# Replacements in a minibinder against an IrrE N-terminal-like domain-containing protein

Target, an IrrE N-terminal-like domain-containing protein: MDYQERNFINELTEAVIDHYGIQIPVEDVDEVVSKIGGEISTDYNPETLGDGCIRKNGDSFIITLSPFQPDNRRNFTVAHELGHLFLHMGYDIDEELWQRQDVEPYNRYGNTEMEYQANEFAAALLMPKKEYKRIMDRYTIDNVVETSKVAEYFHVSVGAASNRGKWLGYLEW

Starting design, an 80-residue minibinder: QARYRPDETDEEWDARVEEFIKNALDLLFGDGDDDDEDSEAYSRLRIHLYLLFLLFIQGAPPAQRKKALKRFSDAIKKRR

A model of the two together, with the target as the first chain:
Amino acid sequence: MDYQERNFINELTEAVIDHYGIQIPVEDVDEVVSKIGGEISTDYNPETLGDGCIRKNGDSFIITLSPFQPDNRRNFTVAHELGHLFLHMGYDIDEELWQRQDVEPYNRYGNTEMEYQANEFAAALLMPKKEYKRIMDRYTIDNVVETSKVAEYFHVSVGAASNRGKWLGYLEW
Amino acid sequence: QARYRPDETDEEWDARVEEFIKNALDLLFGDGDDDDEDSEAYSRLRIHLYLLFLLFIQGAPPAQRKKALKRFSDAIKKRR
């Protein structure tokens, strides 16, 4: 995904954080989903796709997750599905798009661009650029970033924290 | 306004992008001052305009999407 699109999604995600008053770092992803107006379910079918899915539920939504995910992976999965909610389903923002959603799990099969966008939304929601920079600087010793400490602060995997820093231009590839 | 049209010239497309951005800036920052920037309606409008712009540029060639995204972002930053 191009830098300009990445930056645009980050700006959109910052507006979402401000709109719902989401606290950073996210300490309780269930509370974030509740603030937005949805709920999380662990009524999970392993034959469905991946670690989770999202679907419309009346005027609201349900994110369904595998009950066996570690918390840091669970947080990113929820943030990823929220990316689909806002970017692709129009929840609370684009009434025409939202009314067209059915009650089946949101189908993004074969849409690599939608998945890249949802991943960028997730990274920006959990690790906003300014807070990432502040925390990274706190855990930098002699120009070496303790990425595990950054990941611990944001409740994400070390891989996710590392990838975030690289894409933001703060860490080397 | 309608999405990208394959028979449009680059100049026609660029003009429509600039018109979208101008209208978005007018809605967000207006002529009157706006100590209502913390309102729920304002913050919802801000999100909506970003989403509408993504839909507006859907289907445009990659170079034109990249150019349009940069223009929108730069315009918002200049207004603060």

Every structure and every effect on binding described here comes from computation rather than experiment.

## Step 1: R44I + L52E

For the R44I + L52E variant, predicted affinity falls relative to the starting design, which remains the baseline. Arg44, in the binder's helix 2, rests against target His19 and forms both a salt bridge and a backbone hydrogen bond with target Asp92. Isoleucine keeps only the His19 contact. Binder Leu52 just grazes target Asp94, and glutamate puts a like charge beside it. Either the lost pairing or the added repulsion could account for the decline.

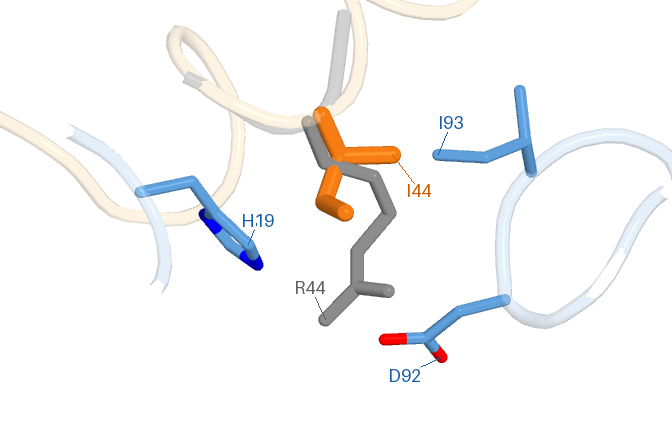
R44I near target His19, Asp92 and Ile93, with the old side chain gray, the new one orange and target residues blue. The close-ups each come from a single predicted structure, whose polar contacts are dashed; the text follows the consensus of the predictions, so the two can differ.

## Step 2: F53L + L54P

The F53L + L54P variant is predicted to be a far worse binder than the baseline. Phe53 and Leu54, neighbors in the binder's helix 2, both lie against target Phe8. The variant has no reliable placement on the target, so its contacts are unknown. Leucine removes an aromatic ring and proline tends to break a helix, either of which might disturb the packing around Phe8.

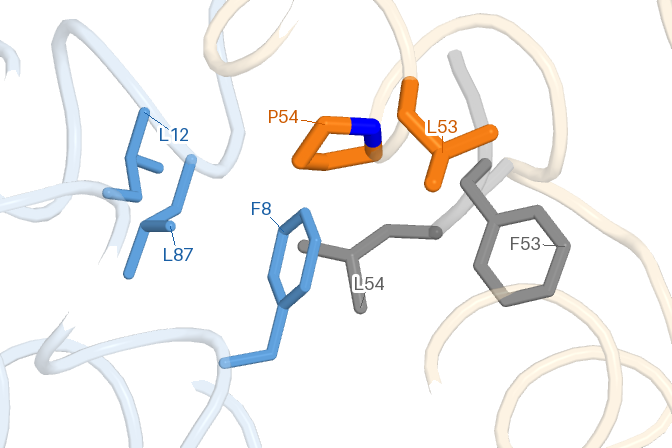
F53L and L54P with target Phe8, Leu12 and Leu87.

## Step 3: R46H + L51E

Change: R46H + L51E. Predicted verdict: strongly destabilizing for binding. In the baseline, binder Arg46 touches target Ala15 and pairs with target Asp18, while binder Leu51 meets target Leu87. The variant's position is uncertain. Histidine is shorter than arginine and mostly uncharged, and glutamate would bring a charge into a nonpolar contact, so both are plausible liabilities.

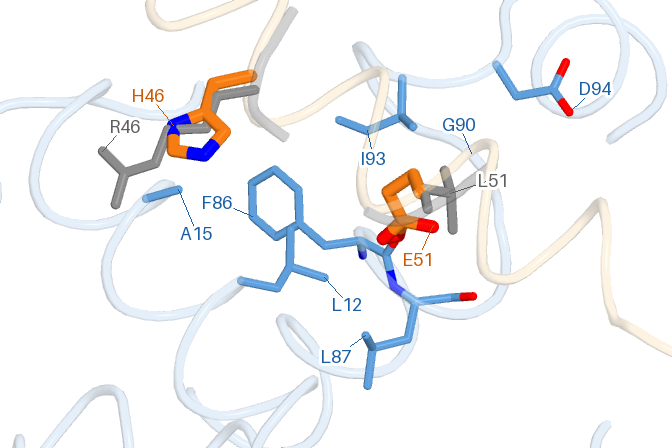
R46H and L51E with target Leu12, Ala15, Leu87 and Ile93.

## Step 4: L54Q + L69A

The modeled complex suggests that L54Q + L69A greatly loosens binding compared with the baseline. Binder Leu54 touches target Phe8 from helix 2, and binder Leu69 reaches target Gln4, Glu5 and Phe8 from helix 3. No dependable arrangement emerges for the variant. Making one leucine polar and truncating the other probably strips nonpolar cover from the Phe8 ring.

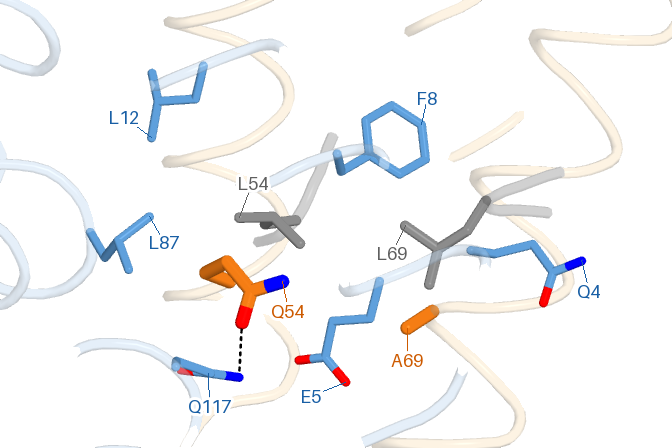
L54Q and L69A with target Gln4, Glu5, Phe8 and Leu12.

## Step 5: K66E + I76L

With K66E + I76L, computed affinity rises above the baseline. Lys66, in the binder's helix 3, lies against target Asp2 and Gln4. Glutamate keeps those contacts and adds hydrogen bonds to the backbone of target Gln4 and Glu5, despite bringing a like charge near Asp2. Backbone NH groups at the start of a helix often welcome a carboxylate.

Neither isoleucine nor leucine at binder position 76 has a lasting target contact, and binder Arg46 slips back from target Ala15. The new hydrogen bonds may help, but the gain can only be assigned to the pair. Both replacements enter the baseline.

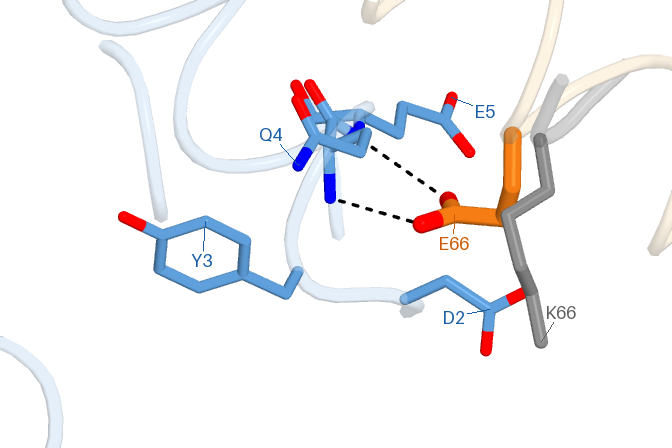
K66E with target Asp2, Tyr3, Gln4 and Glu5.

## Step 6: A15K + R65K

The A15K + R65K variant is expected to bind far worse than the new baseline. The binder's Ala15, in helix 1, has no sustained contact with the target, while its Arg65, in helix 3, forms a salt bridge with target Glu5. The variant cannot be placed with confidence. Lysine preserves the charge at position 65, and the known contacts do not explain so large a drop.

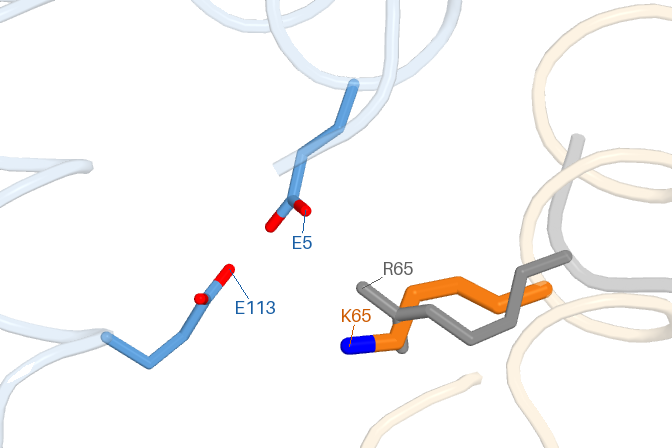
R65K with target Glu5 and Glu113.

## Step 7: R46Q + L69N

Change: R46Q + L69N. Predicted verdict: a large loss of binding strength against the baseline. Binder Arg46 now only brushes target Ala15, whereas binder Leu69 still sits against target Gln4, Glu5 and Phe8. The variant's binding geometry is unresolved. A polar asparagine beside the Phe8 ring seems the likelier problem, although the glutamine may contribute.

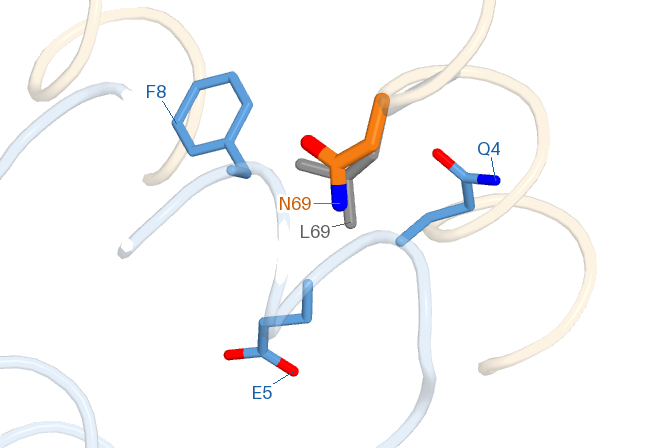
L69N, overlaid on the baseline pose, with target Gln4, Glu5 and Phe8.

## Step 8: Y50A + P62E

Modeling suggests that Y50A + P62E leaves binding much looser than in the baseline. Tyr50, in the binder's helix 2, lies across target Phe8, Glu11 and Leu12 and hydrogen-bonds to Glu11. Binder Pro62 only skims target Asp2. No trustworthy complex results. Alanine can supply neither the ring nor the hydroxyl of tyrosine, and the new glutamate could be repelled by Asp2.

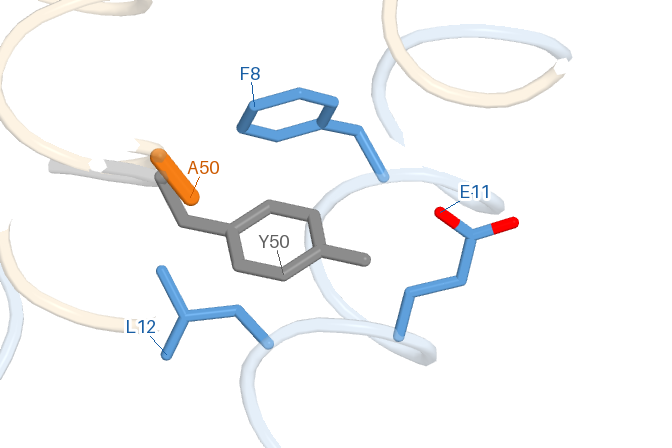
Y50A, overlaid on the baseline pose, with target Phe8, Glu11 and Leu12.

## Step 9: Y50M + L69V

For Y50M + L69V, predicted affinity falls far below the baseline. Binder Met50 still touches target Phe8, Glu11 and Leu12, but the tyrosine's hydrogen bond to Glu11 is gone. Binder Val69 retains the leucine's partners, target Gln4, Glu5 and Phe8.

The effects spread along the interface. Binder Ser43 loses its hold on target His19, and binder Ile47 leaves target Val16. Binder Arg44 gains a hydrogen bond to His19, and binder Arg65 a salt bridge with target Glu113. Keeping the same neighbors appears insufficient when side-chain shape and hydrogen bonding change.

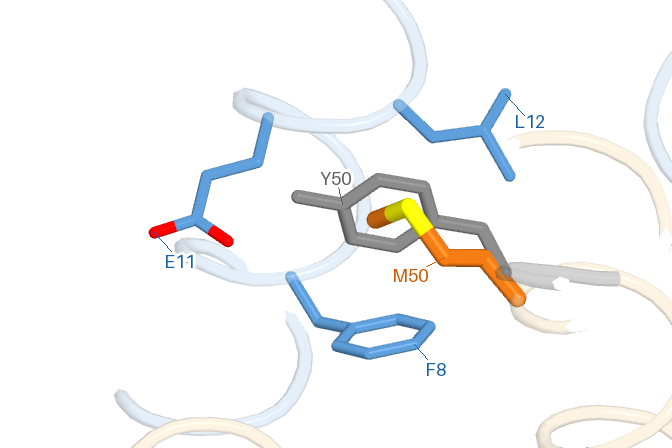
Y50M with target Phe8, Glu11 and Leu12.

## Step 10: E40N + R65N

The E40N + R65N variant is computed to be a much weaker binder than the baseline. In the binder's helix 2, Glu40 hardly reaches target His19, whereas Asn40 hydrogen-bonds to it. In helix 3, Asn65 gives up the arginine's salt bridge with target Glu5, and neighboring Glu66 loses its hydrogen bond to the backbone of target Gln4. The added bond does not rescue the variant, though these shifts leave the size of the drop unexplained.

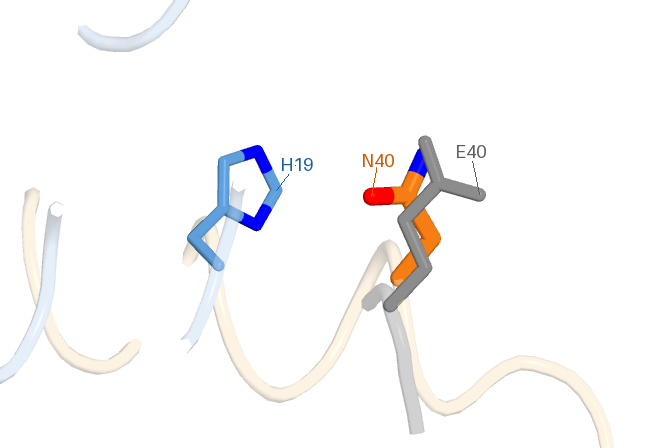
E40N with target His19.

## Step 11: I47D + Y50L

Change: I47D + Y50L. Predicted verdict: severely destabilizing relative to the baseline. Binder Ile47 nestles among target Ala15, Val16, His19 and Ile93, one helical turn from binder Tyr50 and its contacts with target Phe8, Glu11 and Leu12. The variant finds no convincing placement. Aspartate would put a charge in a largely nonpolar site, and leucine cannot hydrogen-bond to Glu11, so both may be costly.

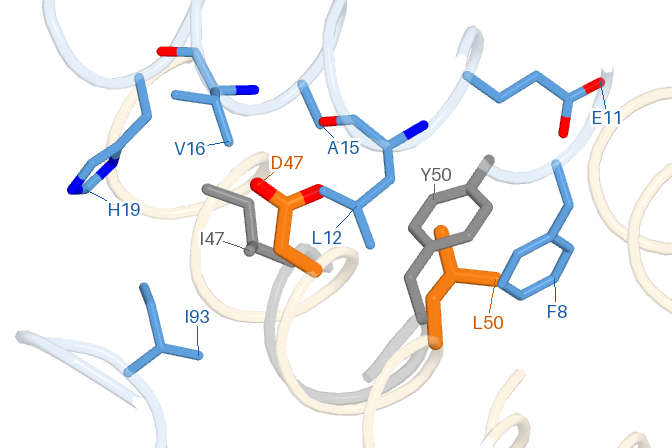
I47D and Y50L, overlaid on the baseline pose, with target Phe8, Glu11, Leu12, Ala15, Val16, His19 and Ile93.

## Step 12: E40P + R65K

The model suggests that E40P + R65K sharply weakens binding compared with the baseline. Binder Glu40 has only a glancing contact with target His19, and binder Arg65 pairs with target Glu5. The variant's pose is too uncertain to read. Proline might distort helix 2 just ahead of the binder's Ser43 and Arg44, but its effect cannot be separated from the lysine's.

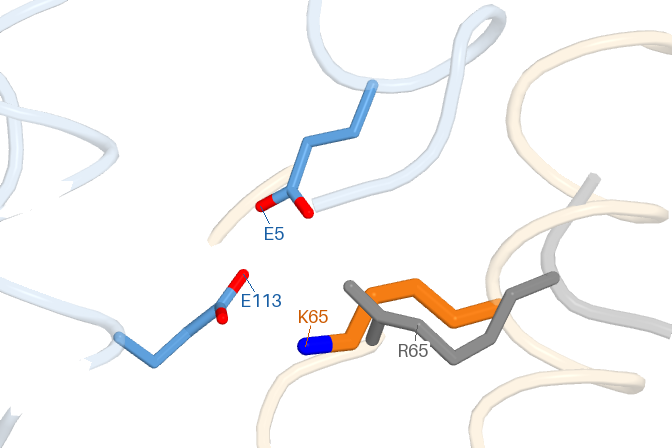
R65K with target Glu5 and Glu113.

## Step 13: Y50A + E66K

With Y50A + E66K, expected affinity drops well below the baseline. The replacements remove binder Tyr50 from target Phe8, Glu11 and Leu12, and take away the carboxylate through which binder Glu66 can bond to the target backbone. The variant has no well-defined position. Since the starting design forms a modeled interface with Lys66, and Y50A also appears in step 8, suspicion falls mainly on the missing tyrosine.

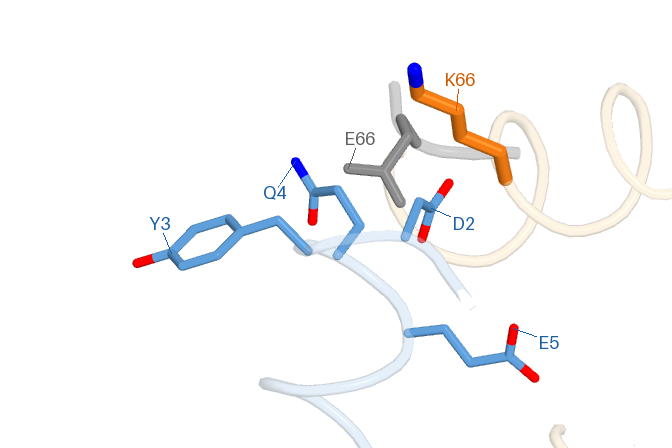
E66K with target Asp2, Tyr3, Gln4 and Glu5.

## Step 14: I47P + F72L

The I47P + F72L variant is predicted to bind the target far less well than the baseline. Binder Ile47 fills the space by target Ala15, Val16, His19 and Ile93, and binder Phe72 leans on target Phe8 from helix 3. No credible pose is obtained. Proline could both vacate that space and kink helix 2, while leucine gives up an aromatic contact.

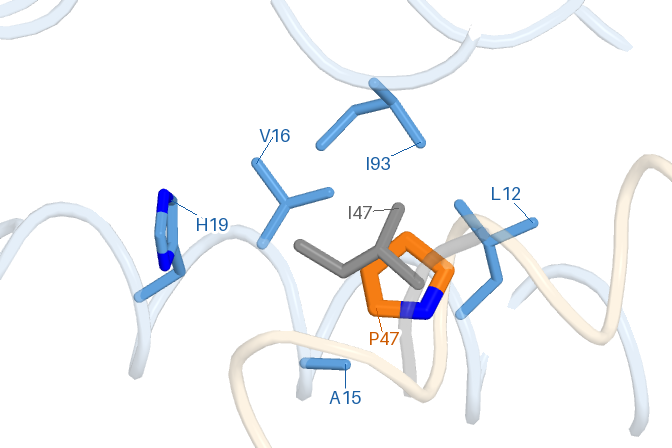
I47P, overlaid on the baseline pose, with target Ala15, Val16, His19 and Ile93.

## Step 15: L51F + R65N

Change: L51F + R65N. Predicted verdict: much weaker binding than the baseline. Binder Leu51 now fits between target Leu12, Leu87 and Ile93, and binder Arg65 pairs with target Glu5. How the variant would sit is unclear. Phenylalanine suits a nonpolar site chemically but may be too bulky here. R65N also features in the large drop of step 10, so crowding remains a conjecture.

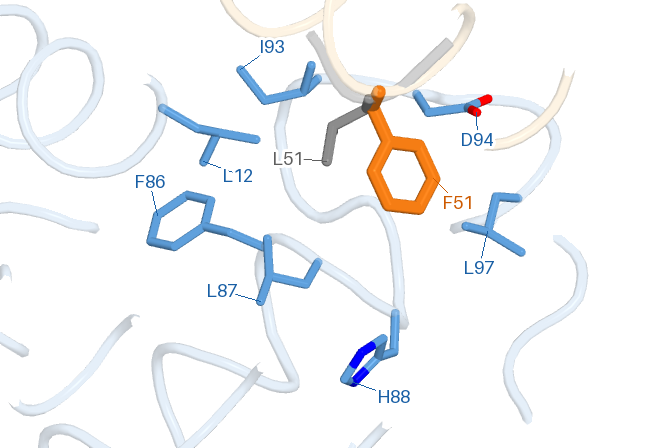
L51F, overlaid on the baseline pose, with target Leu12, Phe86, Leu87 and Ile93.

## Step 16: R46L + S73P

According to the model, R46L + S73P loosens binding greatly relative to the baseline. Binder Arg46 makes little contact with target Ala15, but Ser73, in the binder's helix 3, hydrogen-bonds to target Asn7 and Glu11. The variant cannot be positioned reliably. Proline lacks the hydroxyl and strains a helix, making it the more likely cause, though it is not tested alone.

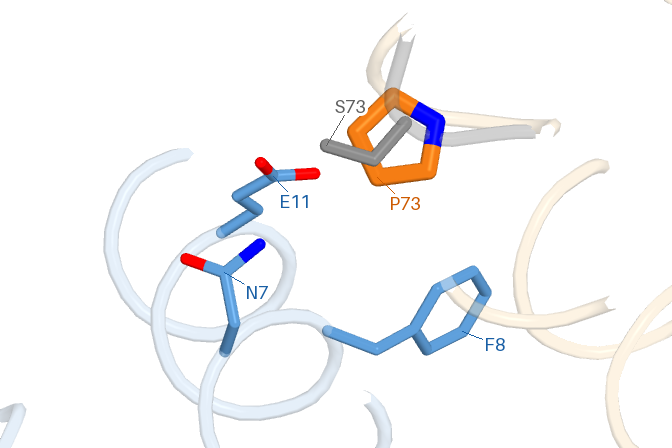
S73P, overlaid on the baseline pose, with target Asn7, Phe8 and Glu11.

## Step 17: L55A + R65K

For the L55A + R65K variant, predicted affinity rises over the baseline. Neither leucine nor alanine at position 55, in the binder's helix 2, keeps a contact with the target. Binder Lys65 has none either, so the arginine's salt bridge with target Glu5 disappears. These contacts do not explain the gain, although alanine might let the binder's helices settle differently. The salt bridge appears dispensable in this setting, and both replacements enter the baseline.

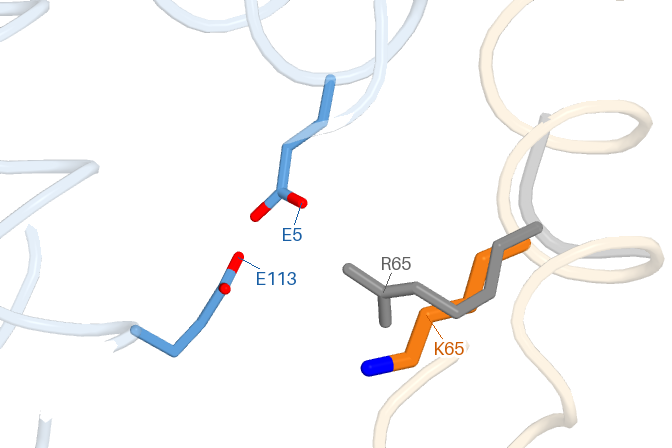
R65K with target Glu5 and Glu113.

## Step 18: A15K + E66K

The A15K + E66K variant is predicted to be about as good a binder as the baseline, which stays unchanged. Binder position 15 remains out of steady contact. Binder Lys66 still touches target Asp2 and Gln4, shedding both the glutamate's backbone hydrogen bonds and its charge conflict with Asp2. These effects may cancel, which cautions against crediting Glu66 alone for step 5. Lys15 and Lys65 coexist here without the large loss of step 6, suggesting that their effect depends on the surrounding sequence.

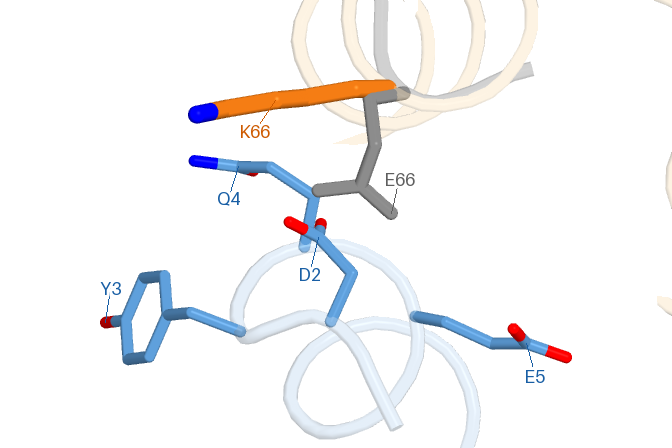
E66K with target Asp2, Tyr3, Gln4 and Glu5.

## The design with L55A + R65K + K66E + I76L

The best design comes from step 17. It has a confidently modeled interface and is predicted to bind far better than the starting design.

Final sequence: QARYRPDETDEEWDARVEEFIKNALDLLFGDGDDDDEDSEAYSRLRIHLYLLFLAFIQGAPPAQKEKALKRFSDALKKRR

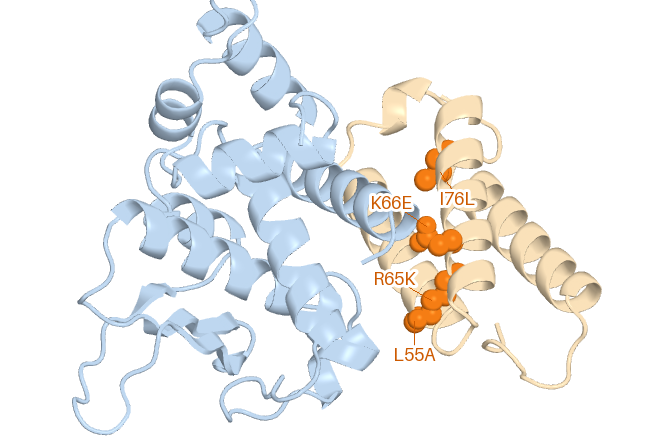
The whole final complex, with the target pale blue, the binder pale orange and the side chains that differ from the start as orange spheres.

## What this target wants from a binder

The predictions favor a nonpolar core supplied by the binder's helices 2 and 3. Binder Tyr50, Phe53, Leu54, Leu69 and Phe72 surround target Phe8, with the tyrosine also touching target Leu12 and hydrogen-bonding to target Glu11. Branched aliphatic side chains suit binder position 47, against target Ala15, Val16, His19 and Ile93, and position 51, against target Leu12, Leu87 and Ile93.

Around this core, the favored design keeps well-placed polar groups. Binder Ser43 bonds to target His19, Arg44 to target Asp92, and His48 to the backbone of target Ile93. Binder Ser73 bonds to target Asn7 and Glu11, and binder Lys77 also pairs with Glu11. Binder position 66 appears to accept either charge, and position 65 need not form a salt bridge.

The predictions disfavor prolines introduced into the interface helices, charged or polar residues in the core, smaller side chains around target Phe8, and possibly extra bulk at binder position 51 or an acid beside target Asp94. Because every replacement comes in a pair, these individual preferences are inferences. Both predicted gains leave the core residues intact and change only positions at or beyond the edge of the interface.